User: The target is a bacterial GIY-YIG domain-containing protein: MEGSHPAQGWSALGGSGRLLILYMHYVYIIRSDKNGKLYKGSTCDLKTRLREHNSGVTQSTKAYAPWRLVYYAVFADKTDALREELFLKSGKGRERVNFLLANTLVRCQNTKNIGGVA

The starting design is an 85-residue minibinder: ENPGLVHFYMGPKNPKKAKELEAKLLDQIAKNIDDMPDDTPPEFLIPVSYAAYQQGRKELAKKILSKAKKEDFPDVRENLEKLLQ

In silico complex, binder last:
Amino acid sequence: MEGSHPAQGWSALGGSGRLLILYMHYVYIIRSDKNGKLYKGSTCDLKTRLREHNSGVTQSTKAYAPWRLVYYAVFADKTDALREELFLKSGKGRERVNFLLANTLVRCQNTKNIGGVA
Amino acid sequence: ENPGLVHFYMGPKNPKKAKELEAKLLDQIAKNIDDMPDDTPPEFLIPVSYAAYQQGRKELAKKILSKAKKEDFPDVRENLEKLLQ
């Protein structure tokens, strides 16, 4: 999708830098407020994708909305992003996610216990 | 001190080359930060702010983060804000 992008007028990065900003690849983890499970994915448009997960248009995540973004990484290279997504979905990747998100997952649990206002 | 919530990767397999490109990006952003469009994607700005912090440029990191709308990505943004205090 190559629609209008917010950074089109930004030329400080030397022309190709504008393209770099517009075509970044995002690997993300969202956590369900409903059941605490994690969903891992990748996209070139993170804001739109998160909106889709929370607006009910994605069948695999619709039933357990709302979802919170708890982690993401930005890659200039799509192949690196896909490799990271596959890794995060693996058994060793789950260990890395637990390490990276140890405090975040506890904080989300505490927010839920205090009344769920984020 | 290990937030682990956002990362920025410039793509080159050579770590030295990747670090050099990241530093050049941060320098260009610093030079032109006041002219940055208001609609620059917050999902780009947040990890770039963290990259500036990791390179020891805490004031630049704060300025970059201030350009991202506060209502976007609140959970990951909060952790970065704690690091920048």

Where do they meet?

Advisor: Every structure and binding outcome here is computed, not measured. Binder residues 5 to 9 form a strand-like stretch with backbone hydrogen bonds to target Tyr72, Val74 and Ala76. The binder's second helix meets target Ile21, Met24, Tyr26 and Tyr72, while binder residues 72 to 76 reach target Leu46, Lys47, Leu50 and Arg68 to Val70. The first helix and following loop lie against target Trp10, Ala12 and Leu13.

User: What do Glu43Ile and Val76Leu do to the binder?

Advisor: They bring a large predicted loss. Glu43, in the second helix, lies against target Tyr26, Leu46 and Tyr72, and Val76, in the fourth, against Leu69, Val70 and Tyr72. The variant cannot be placed reliably, and neither replacement can be blamed alone.

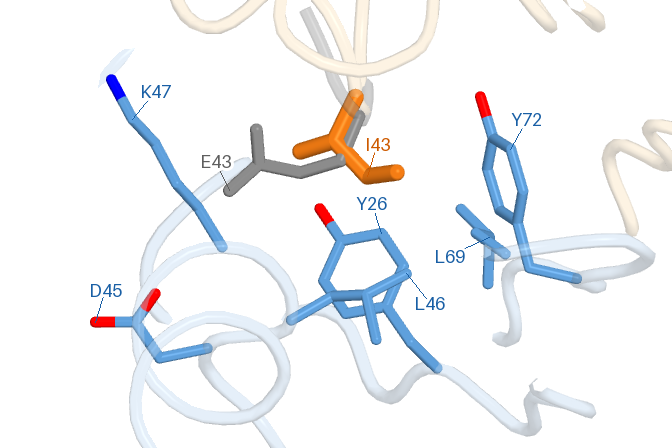
Glu43Ile, with the old side chain gray, the new one orange, and target residues including Tyr26, Leu46 and Tyr72 blue. The close-ups each come from a single predicted structure, whose polar contacts are dashed; the text counts only contacts that most of the models share.

User: And Asp39Asn with Asp75Glu?

Advisor: Computed binding goes down. Loop position 39 has no lasting target contact either way. Asp75, in the fourth helix, forms a salt bridge with target Arg68 that glutamate loses, suggesting that length matters as well as charge.

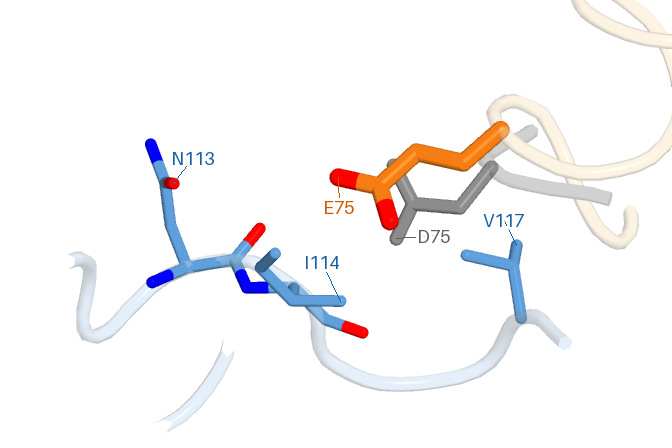
Asp75Glu, with the old binder laid onto the new pose near target Asn113, Ile114 and Val117.

User: What about Leu5Pro and Phe73Asn?

Advisor: This design is expected to be a much weaker binder, and its position is uncertain. Both residues sit in loops. Proline could disturb the backbone bond to target Tyr72, while polar asparagine probably suits target Leu46, Leu50 and Leu69 less than the phenylalanine ring does.

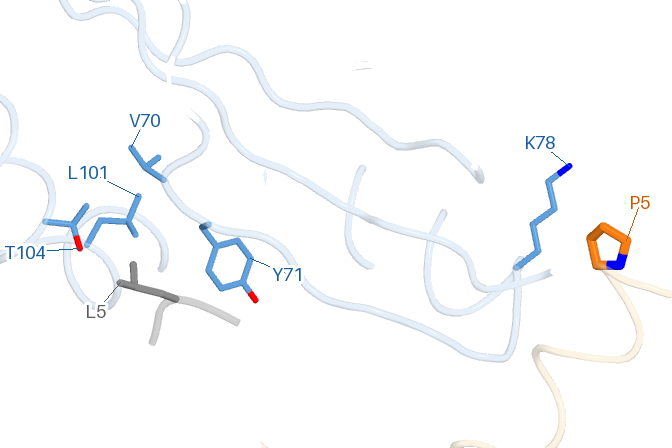
Leu5Pro, laid onto the earlier pose near target Val70, Tyr71 and Leu101.

User: Suppose those replacements are Leu5Gly and Phe73Lys?

Advisor: Predicted affinity is again far lower, with no dependable placement. Glycine may loosen the backbone pairing, and lysine would bring a positive charge to the target's leucine patch beside Lys47.

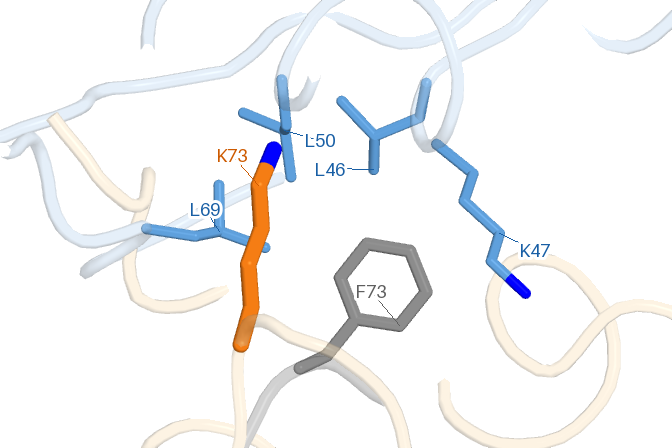
Phe73Lys, laid onto the earlier pose near target Leu46, Lys47, Leu50 and Leu69.

User: How do Leu5His and Pro12Lys fare?

Advisor: They give a predicted gain, and this becomes the working design. His5 keeps the backbone bond to target Tyr72, adds contact with Tyr71, Leu100 and Leu101, and hydrogen-bonds to the Leu100 backbone. Loop residue 12, previously unengaged, now bonds to target Asp80 and forms a salt bridge with Glu84. The binder also shifts, and either replacement could be responsible.

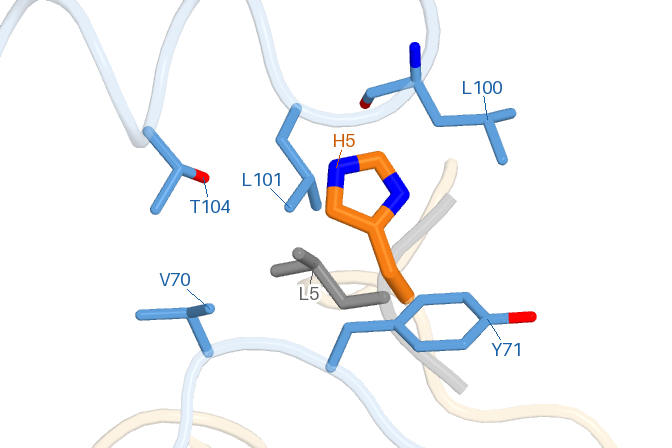
Leu5His near target Tyr71, Leu100 and Leu101.

User: What happens with Val6Glu and Pro37Ile?

Advisor: Computed binding drops sharply, and no trustworthy complex emerges. Strand residue Val6 rests on target Tyr72, and loop residue Pro37 on Gly9 and Trp10. A charge beside the tyrosine or a less rigid loop might explain it.

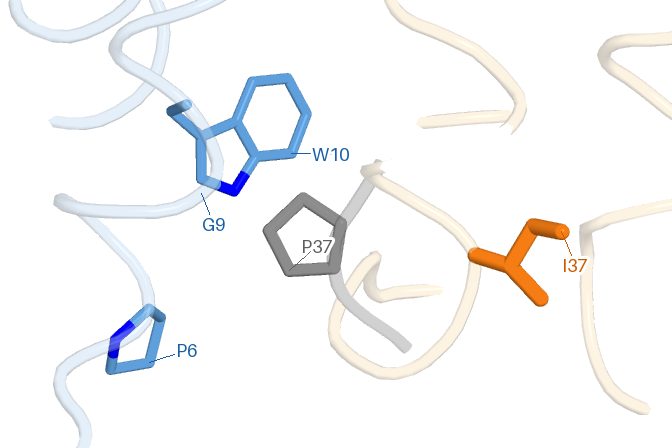
Pro37Ile, laid onto the earlier pose near target Pro6, Gly9 and Trp10.

User: And Lys12Tyr with Glu43Gln?

Advisor: Predicted affinity is about unchanged, so the working design stays. Tyr12 loses the bridge to target Glu84 and only grazes Asp80. Gln43 replaces a like-charge encounter with target Asp45 with a hydrogen bond, but gives up bonds to the Leu46 and Lys47 backbone. These effects may cancel.

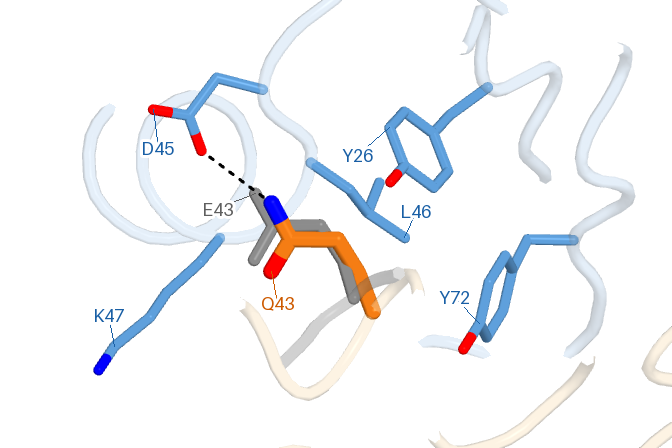
Glu43Gln near target Tyr26, Asp45, Leu46 and Lys47.

User: What about Leu25Ile and Asp75Glu?

Advisor: The design is predicted to bind far more weakly. In the first helix, Ile25 loses leucine's contact with target Leu20. Glu75 again fails to bridge to target Arg68, and binder Val76 loses target Leu69. Both designs with Glu75 fare worse, which casts suspicion on it without isolating it.

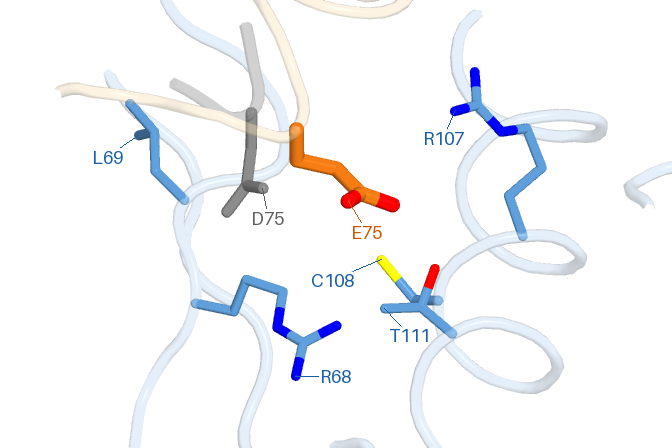
Asp75Glu near target Arg68, Leu69 and Arg107.

User: How about Asp35Glu and Glu43Lys?

Advisor: The predicted loss is large, and the binder has no reliable position. Loop residue Asp35 has no stable target contact, so Lys43 is the likelier cause. Although lysine might seem to complement target Asp45, it cannot accept glutamate's hydrogen bonds from the target backbone and would approach target Lys47.

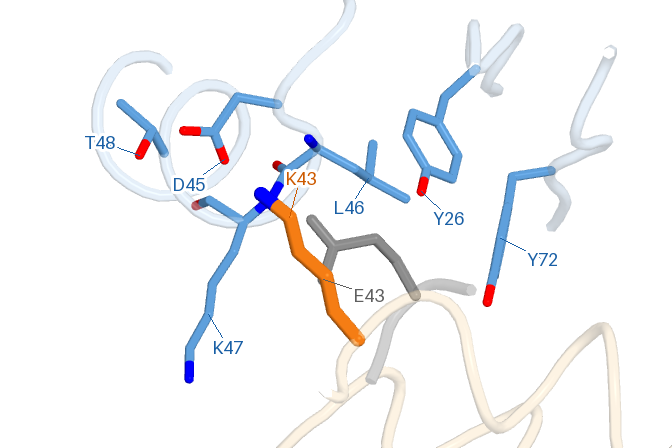
Glu43Lys, laid onto the earlier pose near target Asp45, Leu46 and Lys47.

User: What do Asp72Glu and Phe73Leu do?

Advisor: Predicted affinity is lower. Loop residue 72 keeps its salt bridge with target Lys47. Leu73 touches target Leu69 and Tyr72 but loses Leu46, Lys47 and Leu50, so the smaller side chain apparently covers too little of this patch.

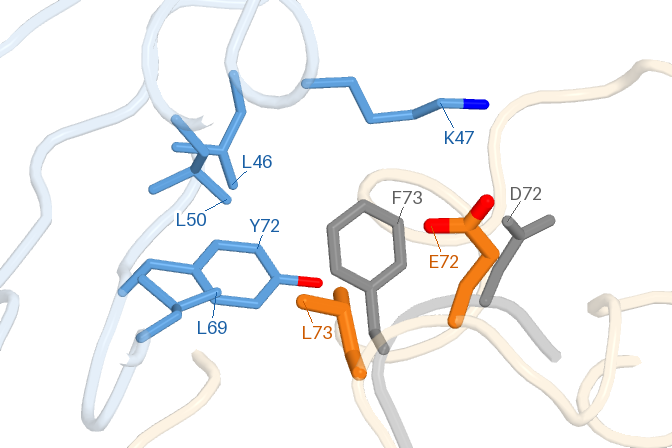
Phe73Leu and Asp72Glu near target Leu46, Lys47, Leu50 and Leu69.

User: And Asp35Asn with Phe44Trp?

Advisor: Computed binding goes up, and both join the working design. Position 35 stays unengaged. In the second helix, Trp44 keeps target Ile21 and Met24 and trades Trp10 for Leu13. Its larger ring may fill this hydrophobic surface better, though the charge removed at 35 could also contribute.

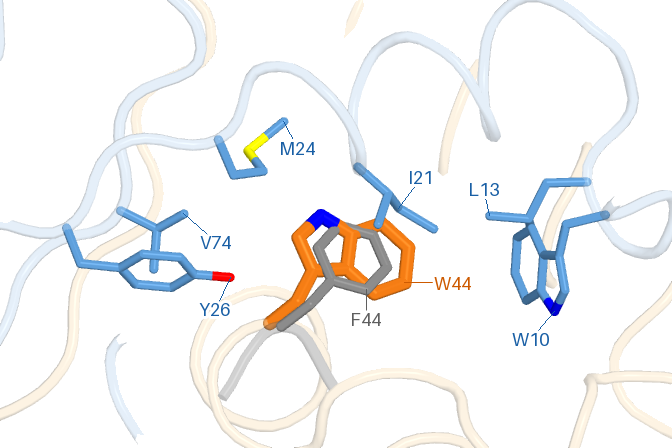
Phe44Trp near target Trp10, Leu13, Ile21 and Met24.

User: What comes of His5Thr and Pro37Phe?

Advisor: This is expected to be a weaker binder. Thr5 keeps the backbone pairing with target Tyr72 but lacks the hydrogen bond that His5 makes to target Thr104 in the working design. Phe37 leaves target Trp10 and only brushes Ala12, while nearby binder residues also lose contacts. Either site could account for the decline.

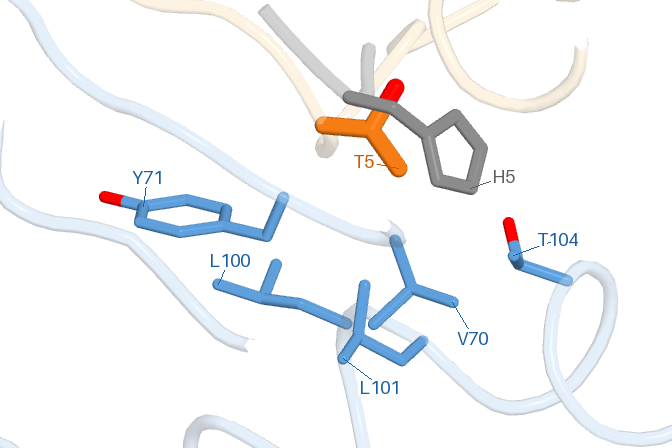
His5Thr near target Tyr71, Leu100 and Thr104.

User: What about Gly4Ala and His7Gln?

Advisor: The design is predicted to bind more tightly, and both are carried forward. Loop position 4 has no persistent contact before or after. Gln7 keeps the strand's backbone bonds to target Tyr72 and Val74 but loses histidine's contact with Tyr71 and Ala73. The contacts do not explain this gain.

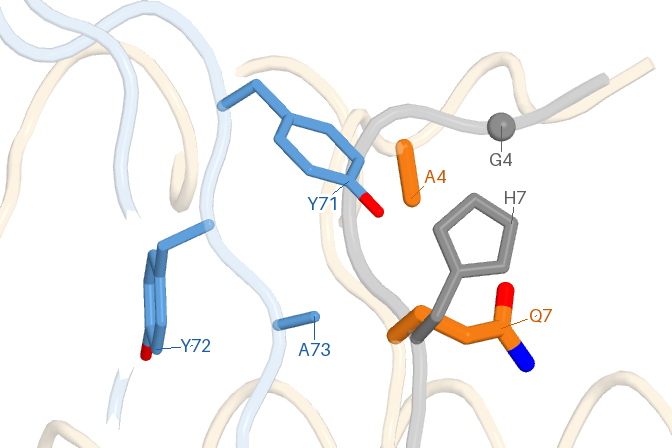
His7Gln and Gly4Ala near target Tyr71, Tyr72 and Ala73.

User: And Phe8Val with Asp75Val?

Advisor: They bring a predicted loss. Strand residue 8 still touches target Val74, though with a smaller side chain. Val75 lies against target Arg68 and Val70 but cannot form the salt bridge, and the added nonpolar contact apparently does not compensate.

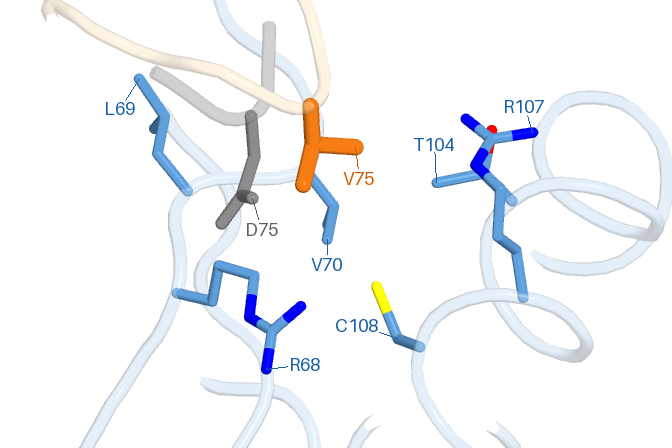
Asp75Val near target Arg68, Leu69 and Val70.

User: How do Glu1Ser and Pro47Gly fare?

Advisor: Predicted affinity is higher, making this the working design. At the binder's tip, Ser1 loses a glancing contact with target Asn103. In the second helix, Gly47 only skims target Tyr72 and Val74, where proline sat closely. Meanwhile binder Pro3 gains target Leu100, and binder Gln7 gains target Tyr71 and Ala73. Removing proline may let the strand settle, but its effect is not isolated.

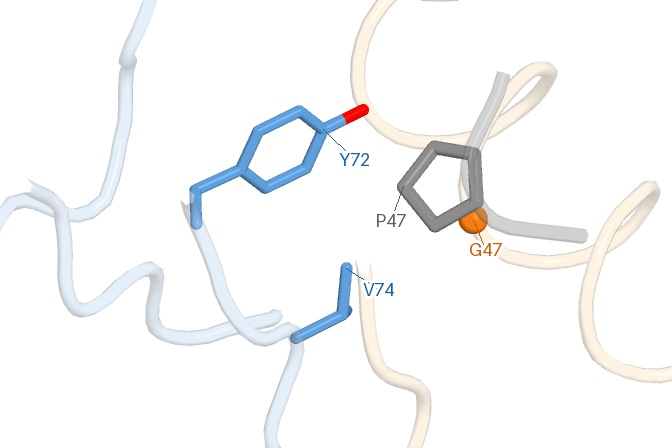
Pro47Gly near target Tyr72 and Val74.

User: What happens with Phe8Gln and Tyr9Asp?

Advisor: Computed binding falls steeply, leaving no credible placement. Phe8 covers target Met24 and Val74, while Tyr9 meets target Ala73 and Phe75 and makes backbone bonds to Val74 and Ala76. Replacing both rings with polar groups probably strips away the packing that supports the strand.

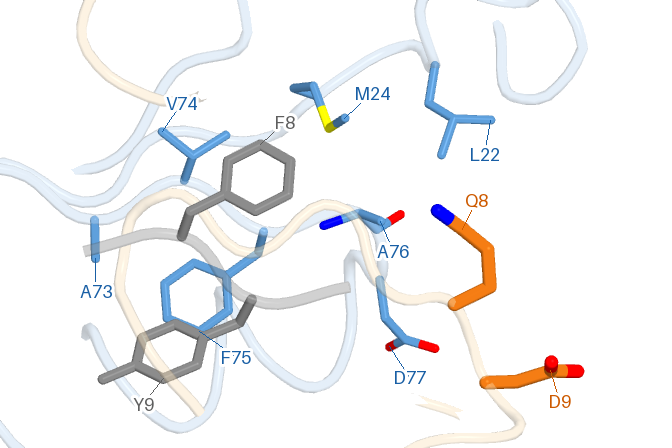
Tyr9Asp and Phe8Gln, laid onto the earlier pose near target Met24, Ala73, Val74 and Phe75.

User: And Pro3Glu with Val6Ser?

Advisor: This design is expected to be a far weaker binder, and it shifts on the target. Loop residue Glu3 retains only a faint touch on target Leu100. Ser6 still meets target Tyr72, but serine is less hydrophobic and favors strands less than valine, which may matter here.

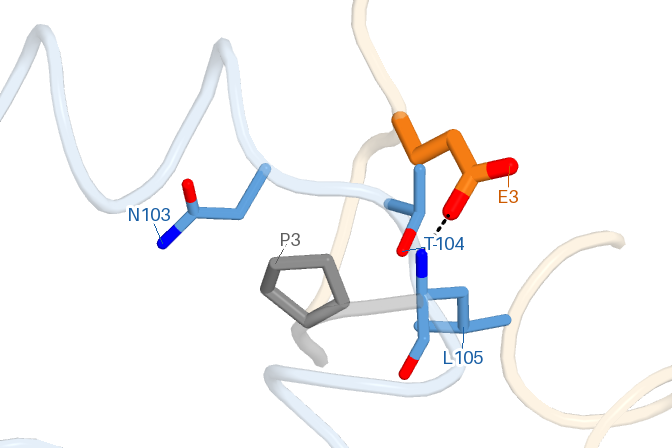
Pro3Glu, with the old binder laid onto the new pose near target Asn103, Thr104 and Leu105.

User: What about Asn32Leu and Pro37Ile?

Advisor: Predicted affinity is much lower. In the first helix, Leu32 gains contact with target Ala12 and Leu13, but Ile37 loses target Trp10 and scarcely reaches Gly9. Binder Pro3 and Val76 lose contacts too. Every design replacing Pro37 fares worse, suggesting that proline shapes this loop, although it never changes alone.

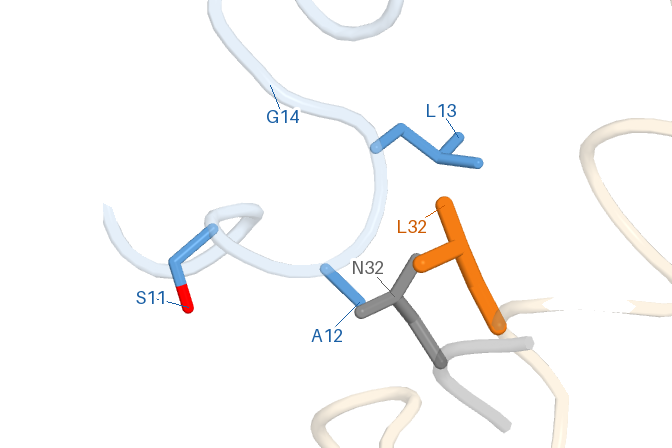
Asn32Leu near target Ser11, Ala12, Leu13 and Gly14.

User: Which design is best overall?

Advisor: It carries Glu1Ser, Gly4Ala, Leu5His, His7Gln, Pro12Lys, Asp35Asn, Phe44Trp and Pro47Gly, and is predicted to bind far more tightly than the start: SNPAHVQFYMGKKNPKKAKELEAKLLDQIAKNIDNMPDDTPPEWLIGVSYAAYQQGRKELAKKILSKAKKEDFPDVRENLEKLLQ

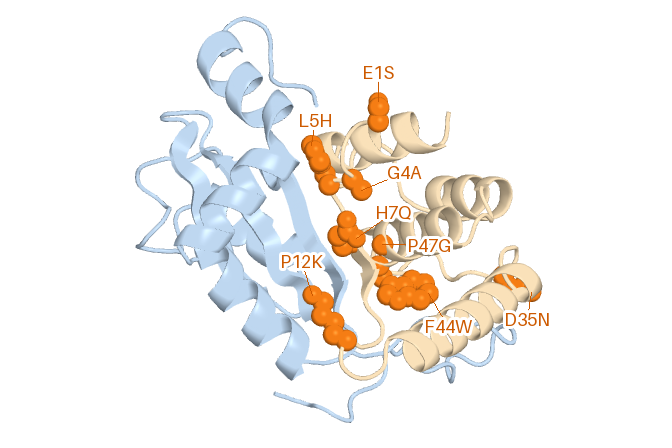
The final complex, with the target pale blue, the binder pale orange and side chains that differ from the start as orange spheres.

User: What does this target want from a binder?

Advisor: The predictions favor a strand paired with target Tyr72 to Ala76, supported by valine at binder position 6 and aromatic rings at 8 and 9. At its ends, His5 can hydrogen-bond to target Leu100, and Lys12 can bridge to target Glu84.

Around the strand, they favor binder Trp44 on target Ile21 and Met24, Phe73 across the target's leucine patch with Val76 alongside, Pro37 on target Trp10, and short, acidic Asp75 facing target Arg68. Binder position 43 appears to suit glutamate or glutamine, and 47 accommodates glycine.

They disfavor designs with polar replacements at binder positions 6, 8 and 9, a nonaromatic residue at 73, isoleucine or lysine at 43, or the loss of Pro37 or Asp75. Because the replacements come in pairs, each single-position preference remains an inference.